Researcher: The starting design is a 65-residue minibinder against a DUF302 domain-containing protein from the Bacteroidota/Chlorobiota group.

Target: MKYYINKIVNTDIETATNKITAELQKEGFGIVTQFDVHKALKEKMDLDFRPYRILGACNPPFALKSINAEDKIGTFLPCNVMLQEENGKTEIAIINPVAMMQSVENEEMKAIANEIALKLNSALSKV

Starting design: GQPFLTEDEFRAEFDNEFERYKDSGLVKESQKPRLLDEMLDIYRRKGGKVTADELYDDFYKLVAQ

This is the structural model for those sequences.
Amino acid sequence: MKYYINKIVNTDIETATNKITAELQKEGFGIVTQFDVHKALKEKMDLDFRPYRILGACNPPFALKSINAEDKIGTFLPCNVMLQEENGKTEIAIINPVAMMQSVENEEMKAIANEIALKLNSALSKV
Amino acid sequence: GQPFLTEDEFRAEFDNEFERYKDSGLVKESQKPRLLDEMLDIYRRKGGKVTADELYDDFYKLVAQ
């Protein structure tokens, strides 16, 4: 079991972002944060880095169920999506919530994490 | 849209999809022969008229049940 799932697509990072955003929306996830790591590295360190983007995705019904089941689970939220562009292709990687539950002794939260993982797999497969 | 998959393309795409679900801990390698047989039964019942997105939806349904 990996801490992520991933897929490589033959598009630039902007096209890949739009596609994964649309597929996540079909599963009830909205993008609530975006952080462009390469822009921060250029600004703070004058360092040229490949396009590297972190999105935070939230499904409000699942976020509510999760917080009600395990009140400190917010340290794992929102679901992080990473995109990186290299050699004319973009890799998309999404957090695996099942792996995150290895440190959580809560069967209700583990069941919720399985449901979330199913939806994240469904979204990623269709990019 | 999408073209229908040949049986060889369907098997290859099933392998990719299965591997992603295994990576997330939603399936185990021991389930692969049974899931492939079930997916091939679906493919044949549809007369081979299955797109990649339909494969993904059918696989999701088998795992989520």

How does it sit?

Modeller: Mostly along the target helix running through N114 to K126. From binder helix 1, E17 hydrogen-bonds to S125, Y21 and S24 meet N121, and R20 and D23 reach the target's N-terminal segment. The binder's loop residue L26 covers N114, A117 and L118. From helix 3, D53, Y56 and D57 surround target K126, while Y60 and V63 rest against L118. All structures and outcomes here are computed predictions, with no experimental check.

Researcher: What does E17L/D53E do?

Modeller: It underperforms the start by a wide margin in silico. Leucine cannot keep E17's hydrogen bond to target S125, while E53 lies against K126 just as the aspartate does. Binder R20 also shifts, gaining a hydrogen bond to target N121 as binder S24 loses its own. The disturbance around helix 1 may be the cost, though neither substitution is isolated.

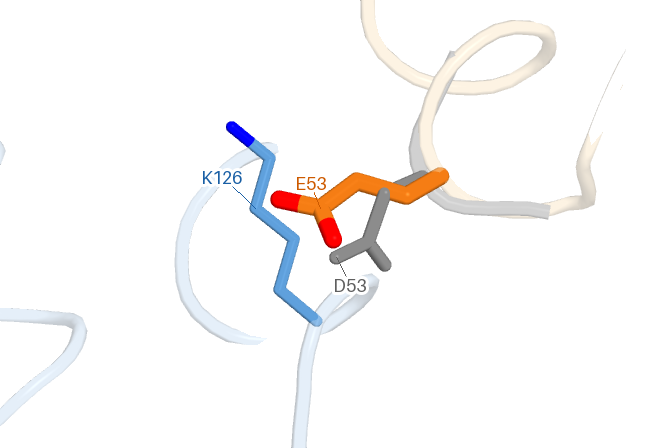
D53E beside target K126, with the old side chain gray, the new one orange and target residues blue. The close-ups each come from a single predicted structure, whose polar contacts are dashed; the description keeps to bonds found in a majority of the models.

Researcher: And R20M/G48K?

Modeller: Predicted affinity rises, and this variant becomes the incumbent. R20 touches target I5 and L124 and hydrogen-bonds to the N6 backbone, but sits near the like charge of K7. Methionine gives up that bond, sheds the repulsion, keeps I5 and L124, and adds N121 and S125. A flexible nonpolar chain plausibly suits this patch. Loop position 48 has no lasting target contact either way, but an indirect contribution remains possible.

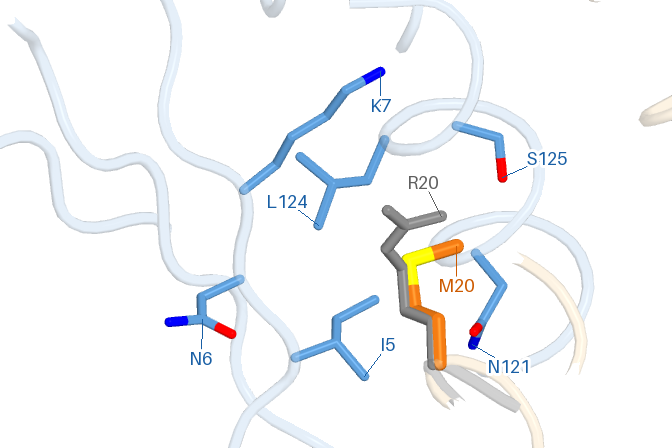
R20M among target I5, N6, K7, N121, L124 and S125.

Researcher: With both carried forward, what about E17L/D57W?

Modeller: It is a far poorer predicted binder, with no reliable placement on the target. The incumbent's E17 hydrogen-bonds to S125 and its D57 forms a salt bridge with K126. Both acids become hydrophobic residues, which probably suit this polar end of the target helix badly.

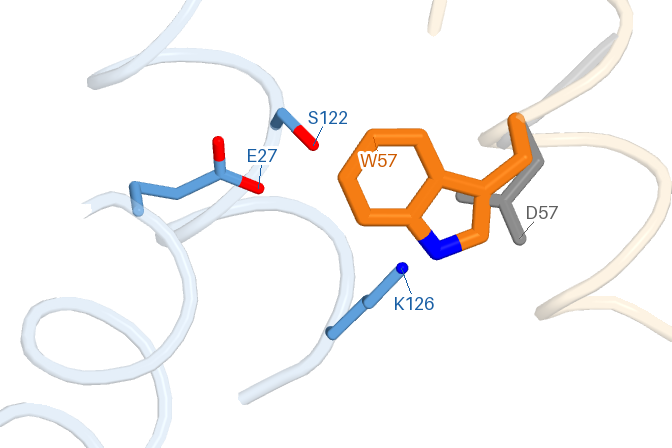
D57W overlaid on the earlier design's pose, near target E27, S122 and K126.

Researcher: How does F4L/M20Q fare?

Modeller: Predicted affinity falls steeply, and the binding mode becomes uncertain. Glutamine is about as long as methionine but brings a polar amide to target I5 and L124. Binder F4 is in a loop with no consistent target contact, so any effect there would presumably act through the binder's fold.

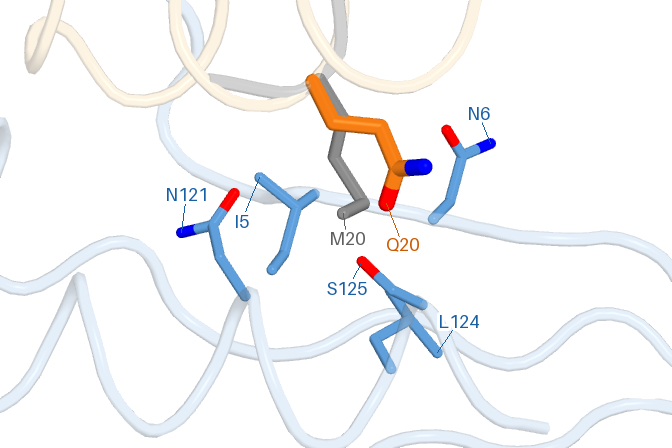
M20Q superimposed on the earlier pose, with target I5, N6, N121, L124 and S125.

Researcher: What happens with E17Y/D23Y?

Modeller: That pair is predicted to be severely damaging, and no trustworthy complex emerges. In the incumbent, D23 holds target K2 through both a backbone hydrogen bond and a salt bridge. Tyrosine cannot supply the charge, and at position 17 it puts a bulky ring where glutamate meets S125.

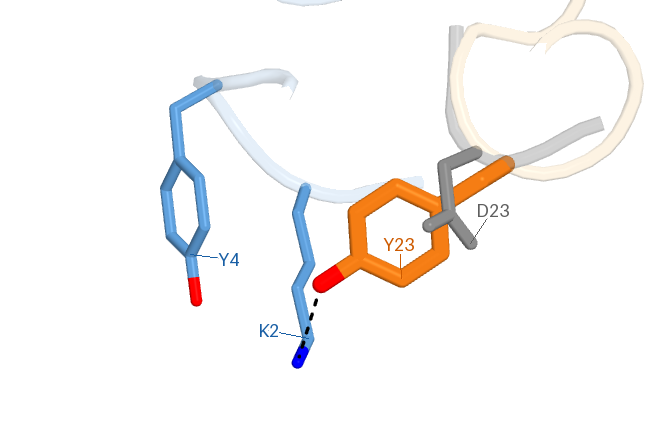
D23Y near target K2 and Y4.

Researcher: And D23Y/D57E?

Modeller: It underperforms the incumbent in silico. Y23 keeps the backbone bond and contact with target K2 but loses the salt bridge. E57 still pairs with K126, yet the longer acid comes close to target E27, a like charge. Either could outweigh the contact that binder Y21 gains with L118. Since D23Y docks here, it is evidently not enough alone to cause the previous variant's collapse.

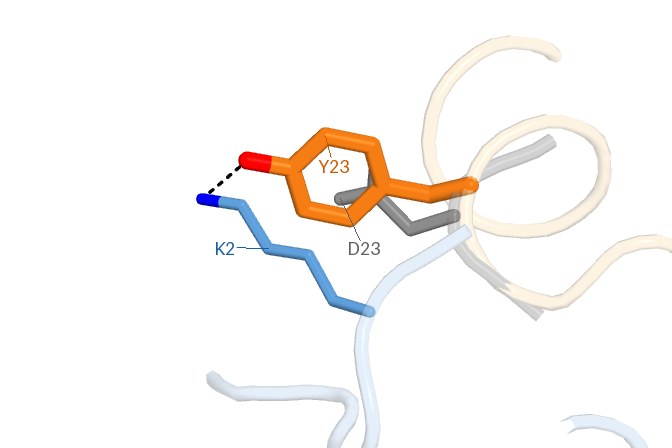
D23Y next to target K2.

Researcher: What about Y21N/Y56S?

Modeller: It is predicted to be tolerated, about level with the incumbent, which stays. Both binder rings give way to small polar groups: N21 hydrogen-bonds to target N121, and S56 bonds to S125 while still touching K126. Binder L26 gains V98 and Y60 gains N121, but E17 loses its bond to S125 and M20 leaves L124 and S125. The gains and losses seem to cancel.

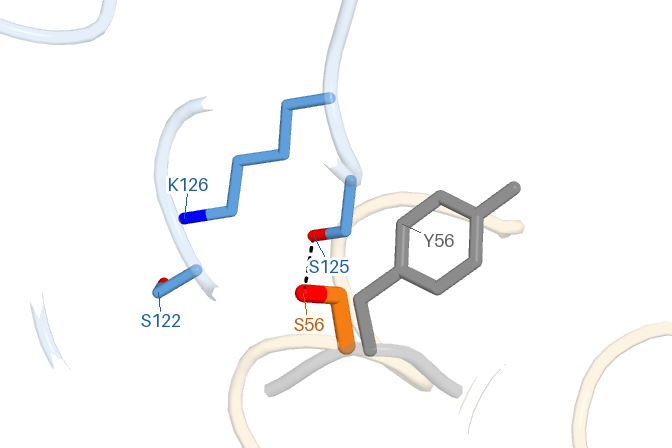
Y56S with target S122, S125 and K126.

Researcher: And Y21F/Y56S?

Modeller: This one is a poorer predicted binder than the incumbent. F21 lies against target L118 and N121, S56 touches K126 without bonding to S125, and binder M20 loses S125. Only position 21 differs from the previous variant, so alongside S56, asparagine is favored over phenylalanine, perhaps because its amide can hydrogen-bond to N121.

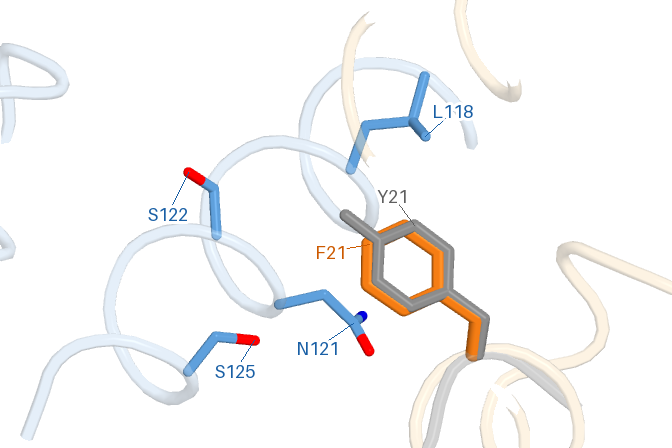
Y21F among target L118, N121, S122 and S125.

Researcher: How does D57N/A64Y compare?

Modeller: Predicted affinity falls. In helix 3, N57 replaces the salt bridge to target K126 with a neutral hydrogen bond, and Y64 settles against L118, which alanine only grazes. The added surface may not repay the lost charge pair, though the tyrosine could carry its own cost.

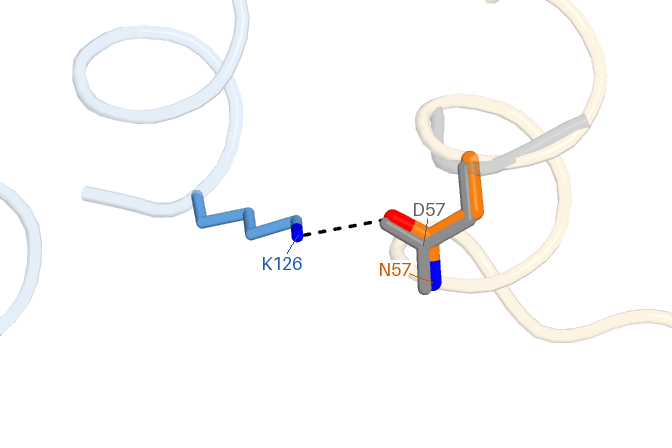
D57N beside target K126.

Researcher: What does D23G/Y60M give?

Modeller: A much poorer predicted binder, without a dependable docking position. Glycine removes the acid that pairs with target K2 and may loosen the end of helix 1. Methionine replaces the ring lying across target L118 and S122, and offers the serine no good hydrogen-bonding partner.

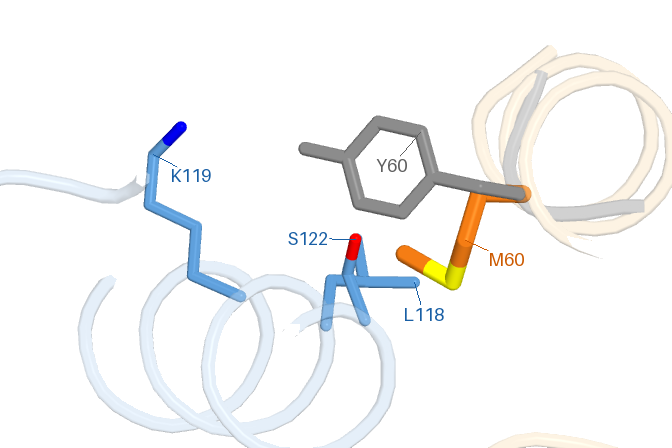
Y60M placed on the earlier design's pose, near target L118, K119 and S122.

Researcher: And E17F/S24L?

Modeller: It underperforms badly in silico, and its position on the target is unresolved. The incumbent's S24 hydrogen-bonds to target N121 and, through a backbone bond, to N96. Leucine lacks the hydroxyl and may crowd that spot, while phenylalanine at 17 cannot bond to S125.

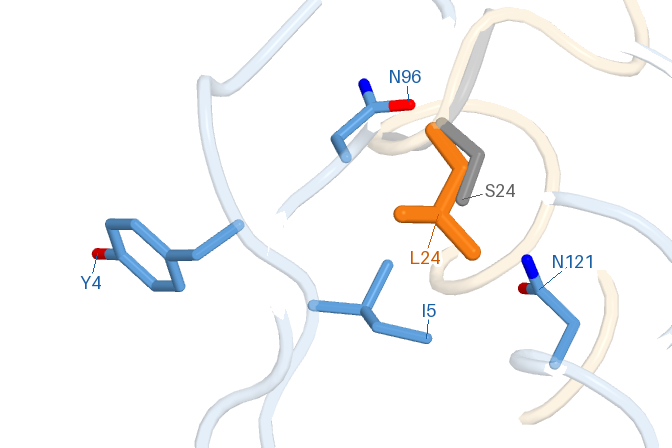
S24L overlaid on the earlier pose, with target Y4, I5, N96 and N121.

Researcher: What about D57M/V63W?

Modeller: The pair is predicted to be very damaging, leaving no credible bound arrangement. Methionine removes the charge facing target K126. Tryptophan is far larger than the valine touching L118 and might not fit there.

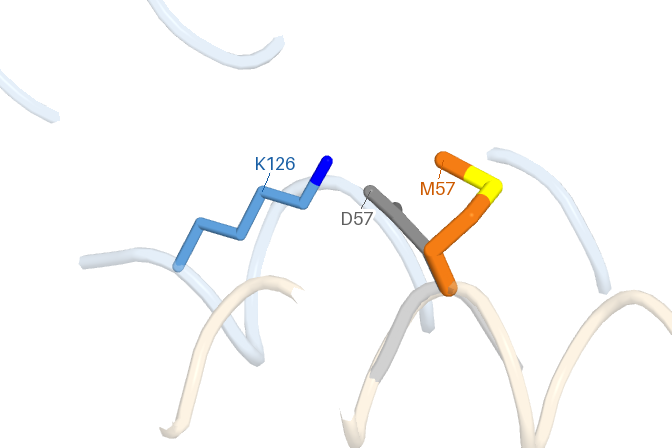
D57M superimposed on the earlier pose, beside target K126.

Researcher: How about D23Q/L26N?

Modeller: Predicted affinity falls sharply, and the complex is poorly defined. Glutamine cannot form D23's salt bridge with target K2. Asparagine puts a short polar group where L26 covers target A117 and L118, probably a poor match for that nonpolar surface.

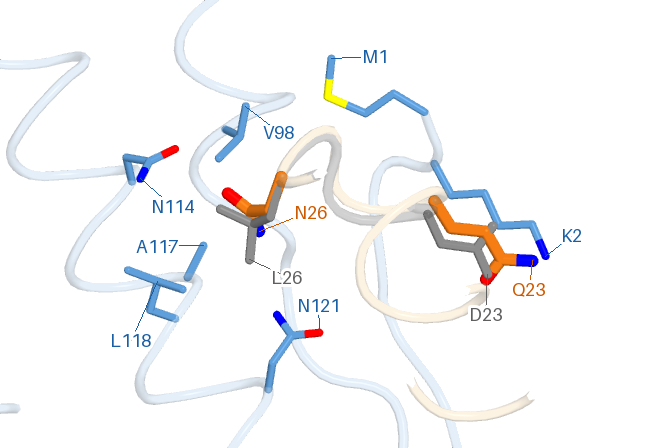
L26N and D23Q on the earlier design's pose, with target M1, K2, V98, N114, A117, L118 and N121.

Researcher: And G25L/Y56E?

Modeller: It trails the incumbent by a long way in silico, with no convincing fit. Binder G25 only brushes target M1, but its loop may need glycine's backbone freedom. Glutamate removes the ring against S125 and K126 and adds an acid near the binder's own D53 and D57. Y56S is tolerated alongside N21, so losing the ring is unlikely to be the whole explanation.

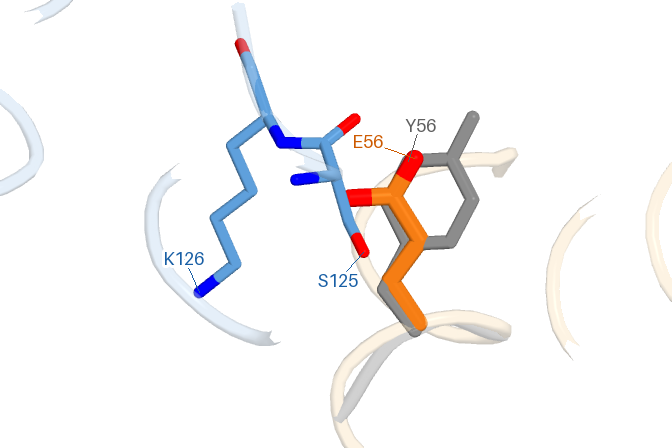
Y56E overlaid on the earlier pose, near target S125 and K126.

Researcher: What does E17F/L26Q do?

Modeller: It is predicted to be heavily damaging, and the binder cannot be placed with any certainty. Position 17 loses its hydrogen-bonding group for target S125, and glutamine brings an amide to A117 and L118. Both resemble earlier changes in poorly performing variants, so their shares cannot be separated.

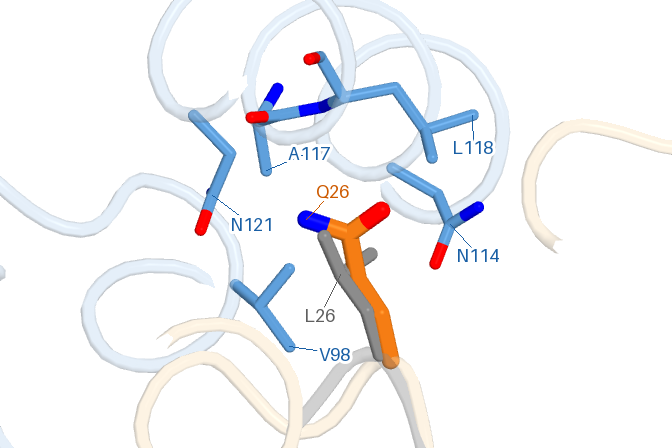
L26Q set on the earlier pose, among target V98, N114, A117, L118 and N121.

Researcher: And D53N/Y60R?

Modeller: It outperforms the incumbent in silico and takes its place. R60 gives up tyrosine's contact with target L118, but forms a salt bridge with E27 and hydrogen-bonds to S122 while lying against it. These gains appear to outweigh the nearby positive charge of target K119 and binder M20's lost contact with S125. N53 touches K126 as the aspartate does. Arginine is the likelier contributor, although no variant isolates it.

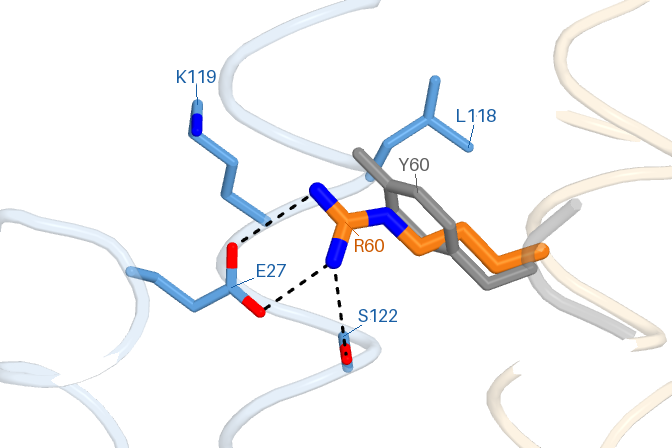
Y60R with target E27, L118, K119 and S122.

Researcher: On that new incumbent, what about M20F/K22R?

Modeller: Predicted affinity falls a long way. F20 touches the same target residues as methionine, namely I5, N121 and L124. Binder R22 loses lysine's faint contact with M1, and Y21 gains L118. These contacts do not explain so large a drop, though a rigid ring may fit less comfortably than methionine.

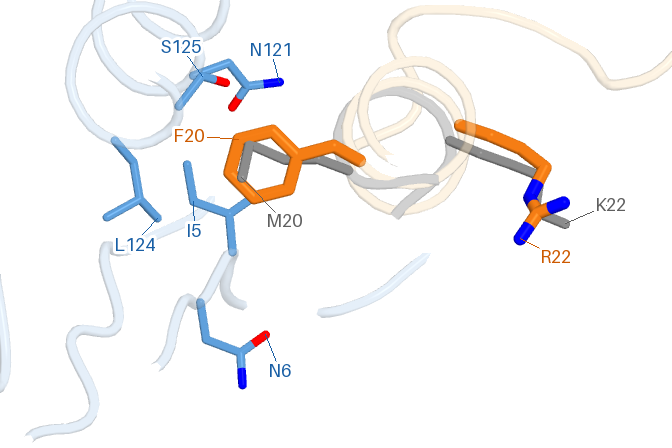
M20F and K22R, with target I5, N6, N121, L124 and S125.

Researcher: Which design comes out best overall?

Modeller: The one carrying R20M/G48K/D53N/Y60R. It is a better predicted binder than the start, and its interface is modelled with confidence.

Final design: GQPFLTEDEFRAEFDNEFEMYKDSGLVKESQKPRLLDEMLDIYRRKGKKVTANELYDDFRKLVAQ

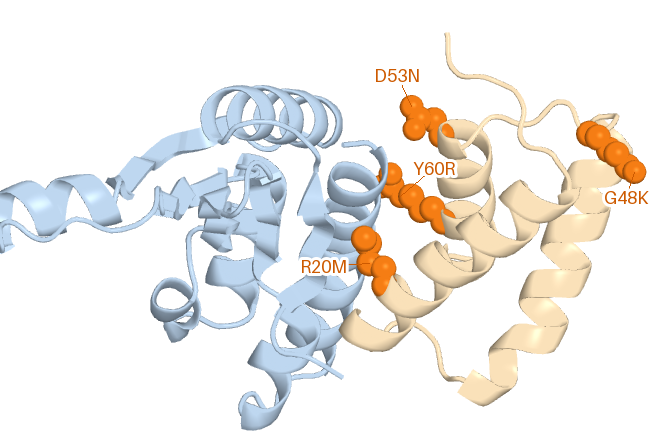
The whole final complex, with the target pale blue, the binder pale orange and side chains that differ from the start as orange spheres.

Researcher: So what does this target want from a binder?

Modeller: The predictions favor nonpolar contacts bordered by well-placed charges. That means a flexible methionine at binder position 20 for target I5 and L124, and leucine at 26 for A117 and L118. Around them, they favor aspartate at 23 for K2, aspartate at 57 for K126, and arginine at 60 for E27 and S122. Glutamate at 17 and serine at 24 supply hydrogen bonds to S125 and N121. Tyrosines serve at 21 and 56, though asparagine and serine together do about as well.

The predictions disfavor hydrophobic or aromatic residues at 17, amides at 26, glutamine or phenylalanine at 20, and neutralizing 23 or 57. Even lengthening 57 to glutamate brings it near target E27. Every variant changes two positions, so these preferences for individual residues remain inferences.